An antibody Fv against a tapeworm bromodomain protein

The target is a bromodomain-containing protein from the tapeworm family Diphyllobothriidae, and the sequence may cover just one domain.

Target sequence: MNDSVSSLAARLRPVLEAVKAHKLAGPFLRPVTAAEAPGYFSLIVFPIDLRTMTERLKNRYYVQKELFIADMRRMFHNCRTYNLPESDLYKNVSTIETFFIRKMKEAGLWDG

Starting Fv: VH: EVQLVESGGGLVQPGGSLRLSCAASGFTVSDSAMSWVRQAPGKGLEWVSVIYSWGSTYYADSVKGRFTISRHNSKNTLYLQMNSLRAEDTAVYYCARNNENGLVWGQGTTVTVSS VL: DIVMTQSPSFLSASVGDRVTITCRASQGIYSFFLAWYQQKPGKAPKLLIYAASKLASGVPSRFSGSGSGTEFTLTISSLQPEDFATYYCQQESYGSPPTFGQGTKLEIK

Folding the sequences together gives this model.
């Protein structure tokens, strides 16, 4: 593992920990289970959650910041796909997404 | 096998309080969404409250501010604290586990709110 | 909130009849959110059908469910005396409170 991947991981870690600590992050902290979410895996082909992202960060999977952004965006998209628009989870994901983008900008990792 | 056994029902005066308990076996309460559902005499089923595995709680409008759902993980027990009880709270109260195959129900405990 | 509306509210039928109960959701829902329950007097509700069409364990094959979107049905293909009960549909959205239909009371002539 080279120094640029380790440097990126060090920059991404505070962002990931901030998202995990967010008051609305609870539903995303662990993988979704079929026991709690009926039909989830028949609708969501590529599940992702903050625990899995934590393991990926630890294992240096994020060789580019775009991979980290893609996992986070997929998490938000999965939430909006599965949950009804009137649900709290659907509404809350926009708040978490805005917070995520702000943390990425503060870390100098957001191109836009 | 999953079992849910409710207790703590009884007769109480308006304005009084009761705490319902639901002892669970065959699964871990903190790993599931857990609900209270009630049924007034001769009426349909009404959802009361839910607690999700991550700890968020939700309440029907008719009970907000008066009822509190909680759990005790080491006792594997779900609770419903009912305060400021009214006559319209008279019902059989069911504990239910949310599961991929629908709700799993307890046998219910009866709450009667009357002078 | 998703309002679940059942029809009819009351149904009288004879042993051997085919009976159909309809449940309408106020907005479209995934079929895996929809369940049907049977409740006999003095007893807790019992799961009949989950995921709109899947038969729960131990439920006789004369019960079936179908539907998608906003319309769902429960069918009893040949009514038996023990089927006297009230039937409820229920939606169970993840992250949203479950809601029940008002019930359909089925009486056997």
């Amino acid at each position: 593992m080279n120094d640029s991947v380790s440097s990126l991981a060090a920059r991404l870690r505070p962002v990931l920990e901030a998202v995990k600590a967010h008051k609305l992050a609870g539903p995303f902290l662990r993988p979704v289970t079929a026991a709690e979410a009926p039909g989830y895996f028949s609708l969501i082909v590529f599940p992702i959650d903050l625990r899995t992202m934590t393991e990926r960060l630890k294992n240096r999977y994020y060789v580019q910041k775009e991979l980290f952004i893609a996992d986070m965006r997929r998490m938000f998209h999965n939430c909006r796909t599965y949950n009804l628009p009137e649900s709290d989870l659907y509404k809350n994901v926009s708040t978490i997404e805005t917070f995520f983008i702000r943390k990425m900008k503060e870390a100098g990792l957001w191109d836009g | 096998e999953v079992q849910l056994v409710e207790s703590g029902g009884g007769l109480v005066q308006p304005g009084g309080s009761l705490r319902l308990s639901c002892a669970a076996s065959g699964f871990t309460v903190s790993d599931s969404a857990m609900s209270w559902v009630r049924q007034a005499p001769g009426k349909g089923l009404e959802w009361v409250s839910v607690i999700y595995s991550w700890g968020s709680t939700y309440y029907a409008d008719s009970v907000k501010g008066r009822f509190t759902i909680s759990r005790h993980n080491s006792k594997n027990t779900l609770y419903l604290q009912m305060n400021s009880l009214r006559a319209e709270d008279t019902a059989v109260y069911y504990c239910a586990r949310n599961n991929e195959n629908g709700l799993v129900w307890g046998q219910g405990t009866t709450v009667t709110v009357s002078s | 909130d998703i309002v679940m509306t059942q029809s009819p509210s009351f149904l009288s039928a004879s042993v051997g009849d085919r009976v159909t109960i309809t449940c309408r959701a106020s907005q479209g829902i995934y079929s895996f959110f929809l369940a049907w329950y049977q409740q006999k007097p003095g007893k807790a509700p019992k799961l009949l059908i989950y995921a709109a069409s899947k038969l729960a364990s131990g439920v006789p094959s004369r019960f079936s469910g179908s539907g998608s979107g906003t319309e769902f049905t429960l069918t009893i293909s040949s009514l038996q005396p023990e089927d006297f009960a009230t039937y409820y549909c229920q939606q169970e959205s993840y992250g949203s409170p479950p809601t029940f239909g008002q019930g359909t009371k089925l009486e056997i002539k």

The site combines a target loop, including Ala34 to Gly39, with the stretch from Thr81 to Leu89 and helical patches at Gly26, Pro27, Ser42 and Leu43. It offers plenty of nonpolar surface alongside the acidic Glu36 and Asp88. All structures and binding effects here are computed, and none has been measured.

Numbering runs sequentially along each chain, with no antibody scheme, and binder residues are labelled heavy or light. Each variant is built on and compared with the incumbent, the best design so far.

The first variant carries heavy Ala33Gly and heavy Trp54Tyr, and predicted affinity worsens. In CDR-H1, the alanine packs against target Glu36 and makes a backbone hydrogen bond to it, whereas glycine hardly reaches it. In CDR-H2, tyrosine still covers target Gly26 and Pro27 but loses Leu89. Heavy Tyr58 also drops its hydrogen bond to target Asp88, and new packing elsewhere apparently fails to compensate. Neither mutation is kept.

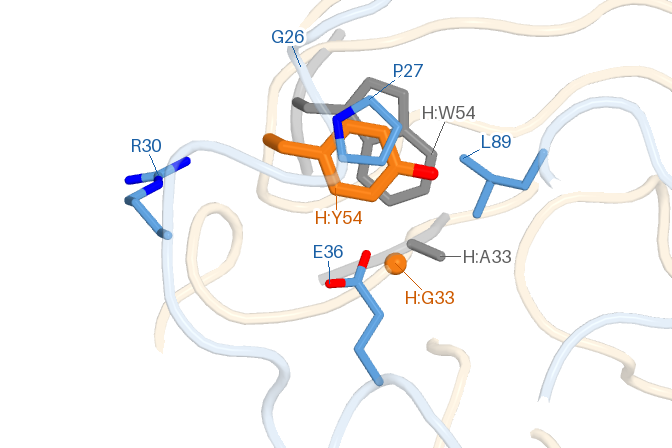
Heavy Trp54Tyr and Ala33Gly near target Gly26, Pro27, Glu36 and Leu89, with old side chains gray, new ones orange and target residues blue. Dashes in these pictures mark polar contacts in a single prediction; the discussion ignores those that don't recur across predictions.

The variant with heavy Ala33Gly and light Tyr94Phe is predicted to perform on par with the incumbent, which stays. This time glycine retains the backbone hydrogen bond to target Glu36. In CDR-L3, phenylalanine lies against target Glu36, Ala37, Tyr82 and Leu89 just as tyrosine does, suggesting that the hydroxyl adds little.

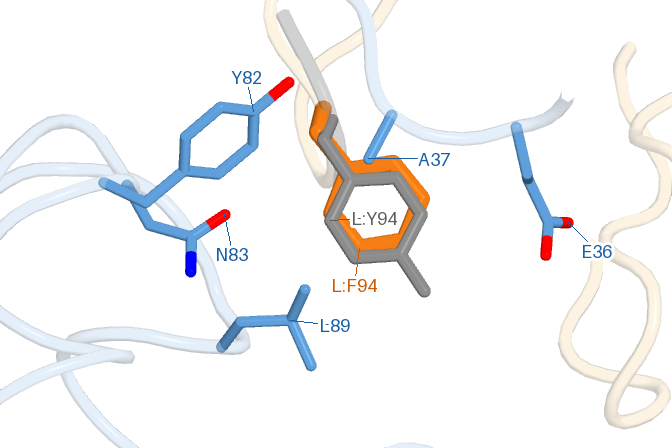
Light Tyr94Phe among target Glu36, Ala37, Tyr82 and Leu89.

Light Tyr30Asn with light Gly95Asp is expected to weaken binding greatly, and the pair is dropped. In the incumbent, the CDR-L1 tyrosine rests on target Leu43 and hydrogen-bonds to the Thr81 backbone, while the CDR-L3 glycine skims target Ser87, Asp88 and Leu89. The variant cannot be placed reliably, so lost ring packing and repulsion from Asp88 are only possibilities.

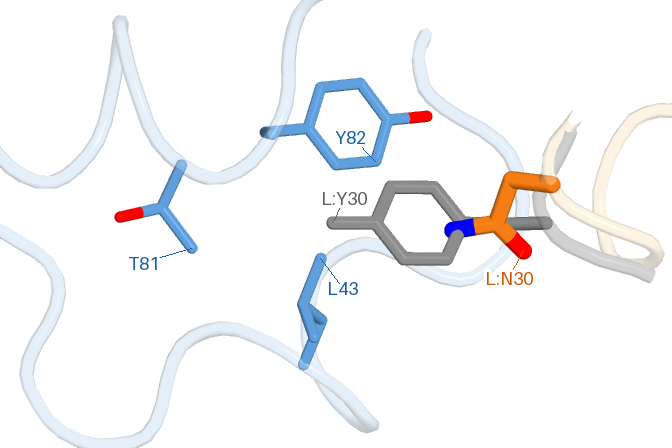
Light Tyr30Asn, overlaid on the earlier design's pose, beside target Leu43, Thr81 and Tyr82.

Swapping in light Phe33Trp gives a stronger predicted binder. The CDR-L1 phenylalanine contacts only target Tyr82. Tryptophan keeps that contact, reaches Pro38 and Leu84, and adds a hydrogen bond to Tyr82. The larger indole, with its NH donor, seems well suited to bridging the two sides of the site. This becomes the incumbent.

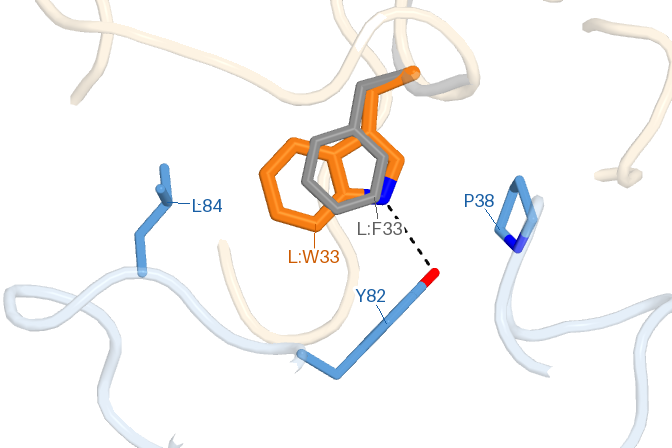
Light Phe33Trp with target Pro38, Tyr82 and Leu84.

The complex bearing heavy Glu100Tyr and light Trp33Phe is predicted to be far looser. The reversion removes the indole spanning target Pro38, Tyr82 and Leu84, while the CDR-H3 mutation puts a bulky ring where glutamate meets target Ala34. No trustworthy pose emerges to show what either does, and the incumbent stands.

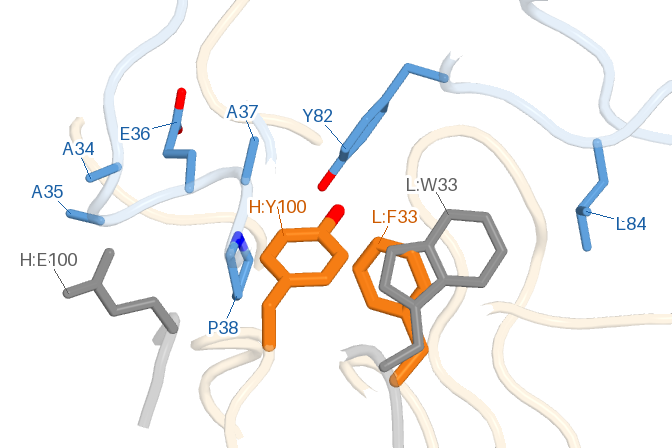
Light Trp33Phe and heavy Glu100Tyr near target Ala34, Pro38, Tyr82 and Leu84.

With heavy Trp54Gly and light Tyr94Phe, the modelled grip is far worse, and the pair is discarded. The pose is uncertain, but glycine has no side chain to replace the indole over target Gly26 and Pro27. Since light Phe94 is tolerated in an earlier variant, the missing tryptophan is the likelier cause.

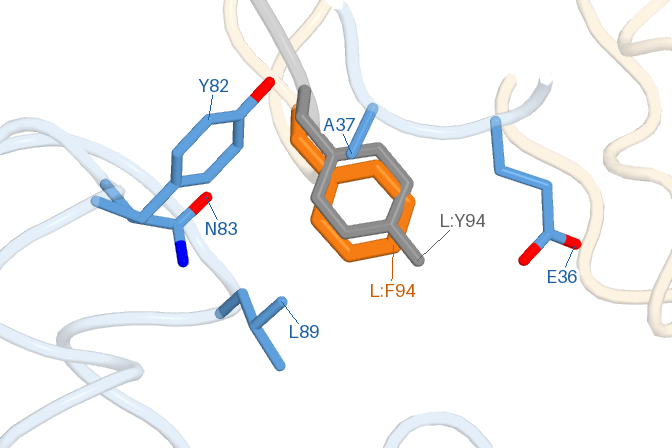
Light Tyr94Phe beside target Glu36, Ala37, Tyr82 and Leu89.

Next come heavy Tyr58Phe and light Tyr94Phe, and computed affinity falls, so neither is retained. Light Phe94 preserves the tyrosine's contacts. In CDR-H2, heavy Phe58 still touches target Asp88 but cannot hydrogen-bond to it. Leaving a nonpolar ring against a carboxylate may be the cost, although that mutation is not tested alone.

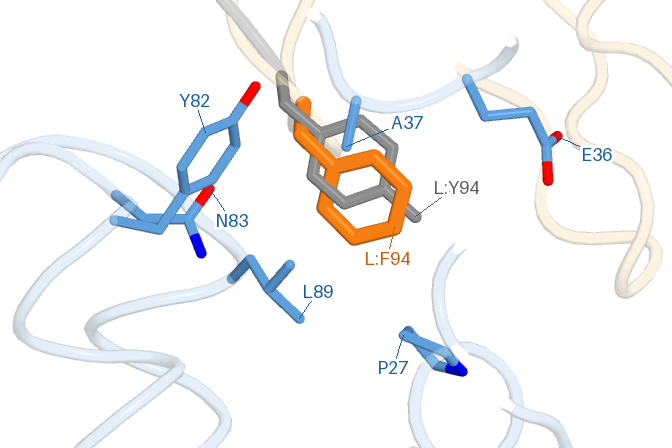
Light Tyr94Phe with target Pro27, Glu36, Tyr82 and Leu89.

The variant with heavy Asn99Asp and light Glu92Arg is predicted to outperform the incumbent, and replaces it. Heavy residue 99, in CDR-H3, only grazes target Ala35 either way. In CDR-L3, arginine packs against target Pro38, which glutamate scarcely reaches. A long, positive side chain plausibly suits a loop carrying target Glu36, but the two mutations' effects cannot be separated.

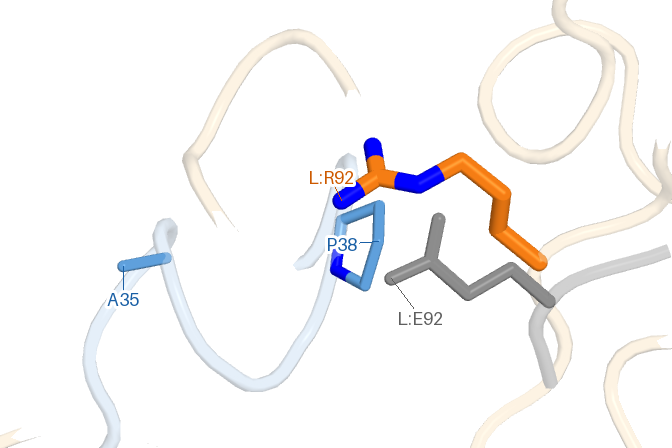
Light Glu92Arg beside target Ala35 and Pro38.

Heavy Asp99Pro is expected to weaken binding, so aspartate stays. Both residues make only glancing contact with target Ala35, which leaves the result unexplained. Proline may restrict the CDR-H3 backbone unfavorably.

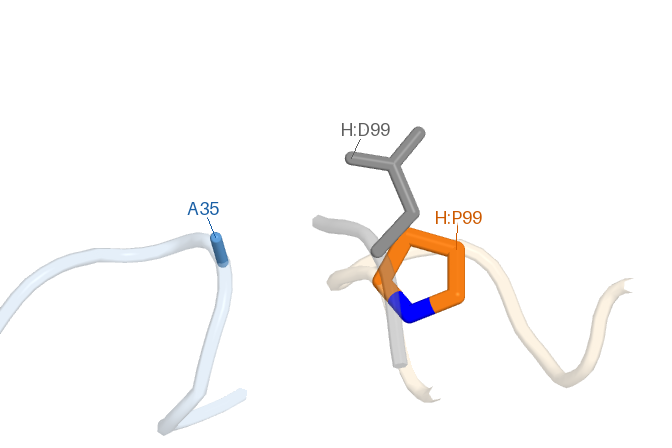
Heavy Asp99Pro beside target Ala35.

Swapping in heavy Trp54Ala leaves a much weaker predicted binder, with no dependable pose, and it is rejected. Here the loss traces to a single position. A methyl group presumably cannot replace the broad indole face over target Gly26 and Pro27, the kind of surface aromatic rings often cover well.

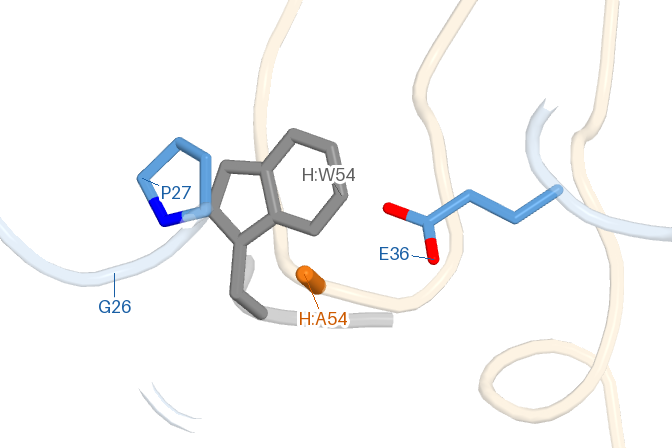
Heavy Trp54Ala near target Gly26, Pro27 and Glu36.

The complex bearing heavy Tyr58Ile and light Tyr94Ser is predicted to be about as tight as the incumbent's, and is not adopted. Isoleucine gives up the packing on target Asp88. Serine trades the ring's contacts with target Glu36, Ala37, Tyr82 and Leu89 for a hydrogen bond to the Glu36 backbone. That bond may offset the losses, and neither tyrosine appears indispensable.

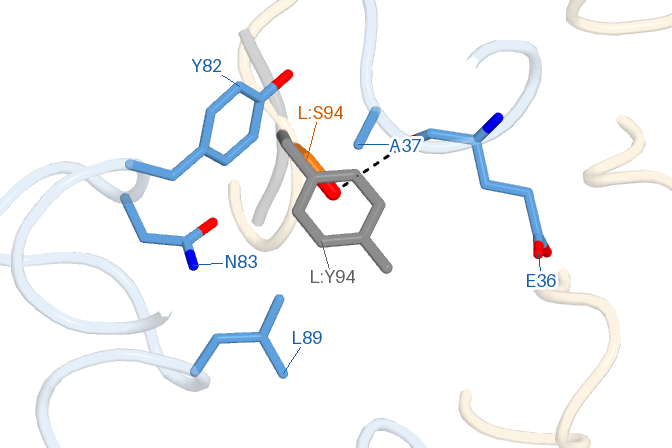
Light Tyr94Ser among target Glu36, Ala37, Tyr82 and Leu89.

With heavy Tyr52Trp and heavy Asn98Leu, the modelled grip improves, and both are carried forward. The CDR-H2 tryptophan presses against target Glu36, which tyrosine only brushes, while heavy residue 98 in CDR-H3 remains at the fringe of target Ala35. Light Arg92 gains hydrogen bonds to the target backbone at Ala35 and Glu36, as does light Tyr30 at Tyr82, though heavy Ala33 loses its bond to Glu36. The gain may therefore involve both chains settling.

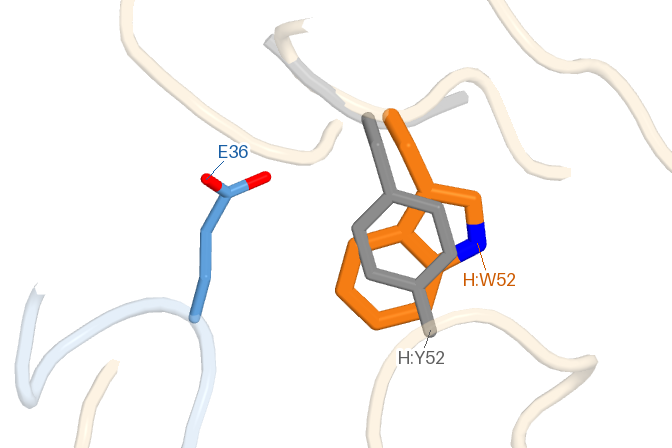
Heavy Tyr52Trp beside target Glu36.

The next variant has heavy Ala33Gly and light Pro98Ile, and predicted affinity improves, making it the incumbent. Glycine exchanges alanine's packing on target Glu36 for a restored backbone hydrogen bond. Light residue 98, in CDR-L3, has no persistent target contact before or after, so any effect is probably indirect. Light Tyr30 and light Arg92 lose their new bonds to target Tyr82 and Glu36, respectively. Given its mixed earlier results, glycine cannot take sole credit.

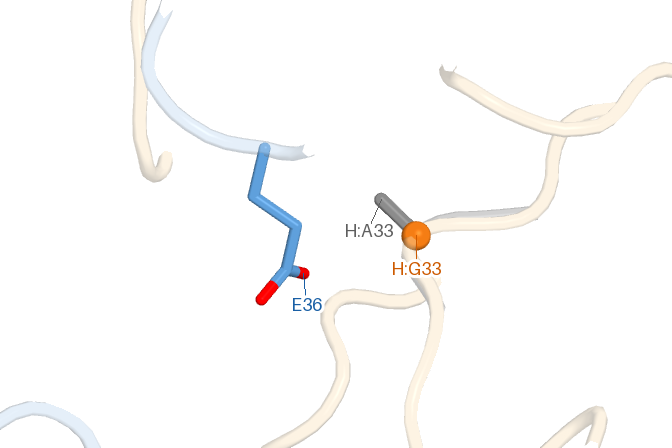
Heavy Ala33Gly beside target Glu36.

The variant with light Tyr30Arg and light Tyr94Phe is computed to match the incumbent, which remains. Arginine preserves the packing on target Leu43 and Tyr82 and the bond to the Thr81 backbone, adding another to the Tyr82 backbone. Phenylalanine picks up target Val32, while light Trp33 loses Pro38. Arginine's long stem and donor groups seem able to stand in for tyrosine.

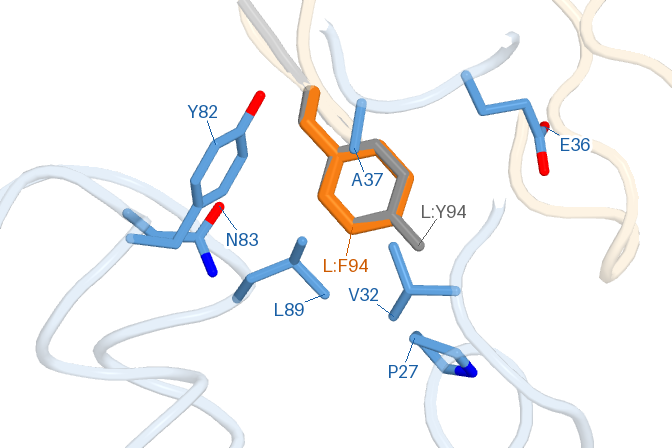
Light Tyr94Phe among target Val32, Glu36, Ala37, Tyr82 and Leu89.

Light Tyr94Lys is expected to weaken binding sharply and is set aside. Lysine holds on to target Leu89 but loses Glu36, Ala37 and Tyr82. Light Phe32 exchanges target Ser42 for Tyr82, and light Trp33 loses Pro38. Since serine is tolerated here in a paired variant, losing the ring seems an insufficient explanation. Placing a charge among largely nonpolar neighbors is a plausible further penalty.

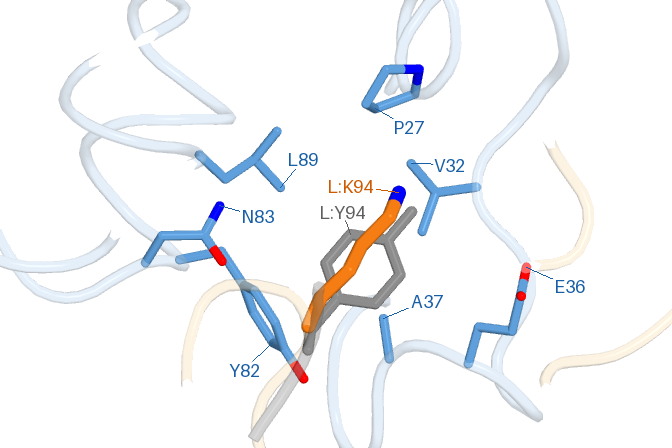
Light Tyr94Lys with target Glu36, Ala37, Tyr82 and Leu89.

Swapping in heavy Trp52Lys and light Gly95Tyr leaves a far weaker predicted binder, so both are dropped. Despite its complementary charge, lysine scarcely meets target Glu36, where tryptophan packs. The new tyrosine reaches target Pro27, Asp88 and Leu89, but heavy Tyr58 loses its hold on Asp88 and light Trp33 loses Pro38. Either the missing indole or crowding at the former glycine could be responsible.

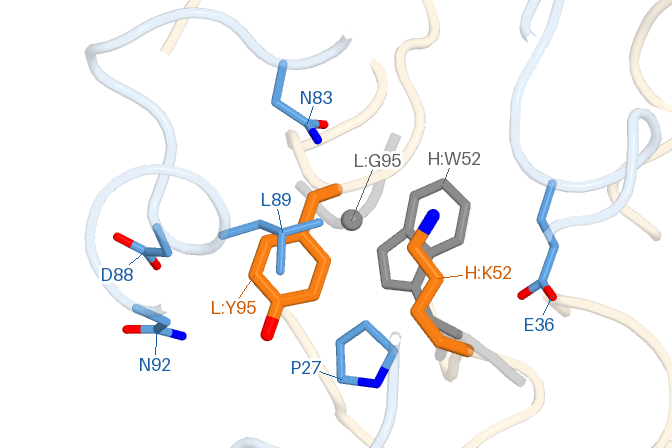
Light Gly95Tyr and heavy Trp52Lys near target Pro27, Glu36, Asp88 and Leu89.

The complex bearing heavy Tyr58Lys and light Tyr94Ile is predicted to be about as tight as before, so the incumbent stays. Lysine replaces tyrosine's hydrogen bond and packing at target Asp88 with a salt bridge. Isoleucine retains target Glu36, Ala37 and Tyr82 but misses Leu89. Light Gln27 and light Phe32 gain packing while light Trp33 loses target Pro38, in what looks like an even exchange.

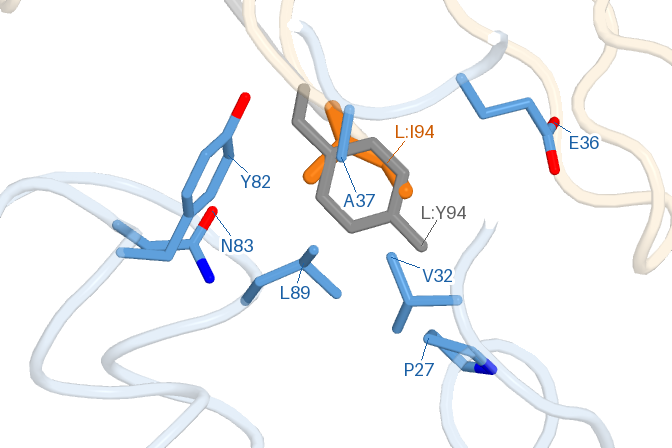
Light Tyr94Ile among target Glu36, Ala37, Tyr82 and Leu89.

The best design overall carries heavy Ala33Gly, Tyr52Trp, Asn98Leu and Asn99Asp, with light Phe33Trp, Glu92Arg and Pro98Ile. It is predicted to bind far better than the starting Fv, and its interface is modelled with confidence.

Final Fv: VH: EVQLVESGGGLVQPGGSLRLSCAASGFTVSDSGMSWVRQAPGKGLEWVSVIWSWGSTYYADSVKGRFTISRHNSKNTLYLQMNSLRAEDTAVYYCARLDENGLVWGQGTTVTVSS VL: DIVMTQSPSFLSASVGDRVTITCRASQGIYSFWLAWYQQKPGKAPKLLIYAASKLASGVPSRFSGSGSGTEFTLTISSLQPEDFATYYCQQRSYGSPITFGQGTKLEIK

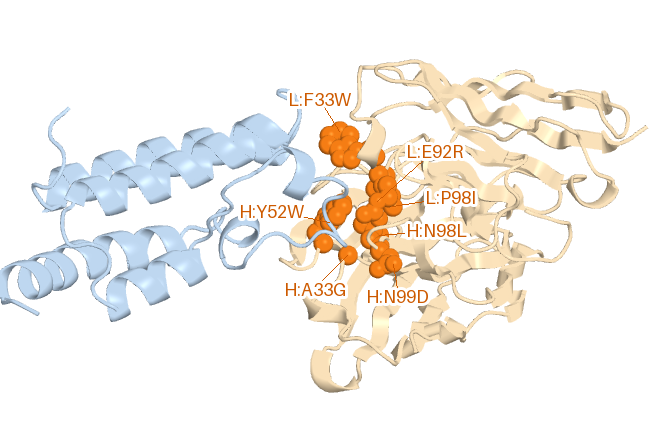
The whole final complex, with the target pale blue, the binder pale orange and side chains that differ from the start as orange spheres.

The predictions favor broad aromatic side chains over this target's nonpolar patches. The clearest cases, each isolated by a single mutation, are heavy Trp54 on target Gly26 and Pro27, and light Trp33 across target Pro38, Tyr82 and Leu84. Light Tyr30 and light Phe32 extend that cover to target Leu43. The favored design also surrounds target Glu36 with packing from heavy Trp52 and hydrogen bonds from heavy Gly33 and heavy Ser53. Light Arg92 holds target Ala35 and Pro38, and heavy Asp31 forms a salt bridge with target Arg30.

Paired variants suggest some latitude. Light position 94 accepts the uncharged phenylalanine, isoleucine or serine, and light position 30 accepts arginine. Heavy position 58 can engage target Asp88 through tyrosine or lysine, or withdraw as isoleucine, though the phenylalanine variant fares worse. The predictions argue against shrinking heavy Trp54, putting lysine at light 94 or putting proline at heavy 99. More tentatively, they favor keeping heavy Trp52 and heavy Glu100, avoiding asparagine at light 30, and leaving light Gly95 small.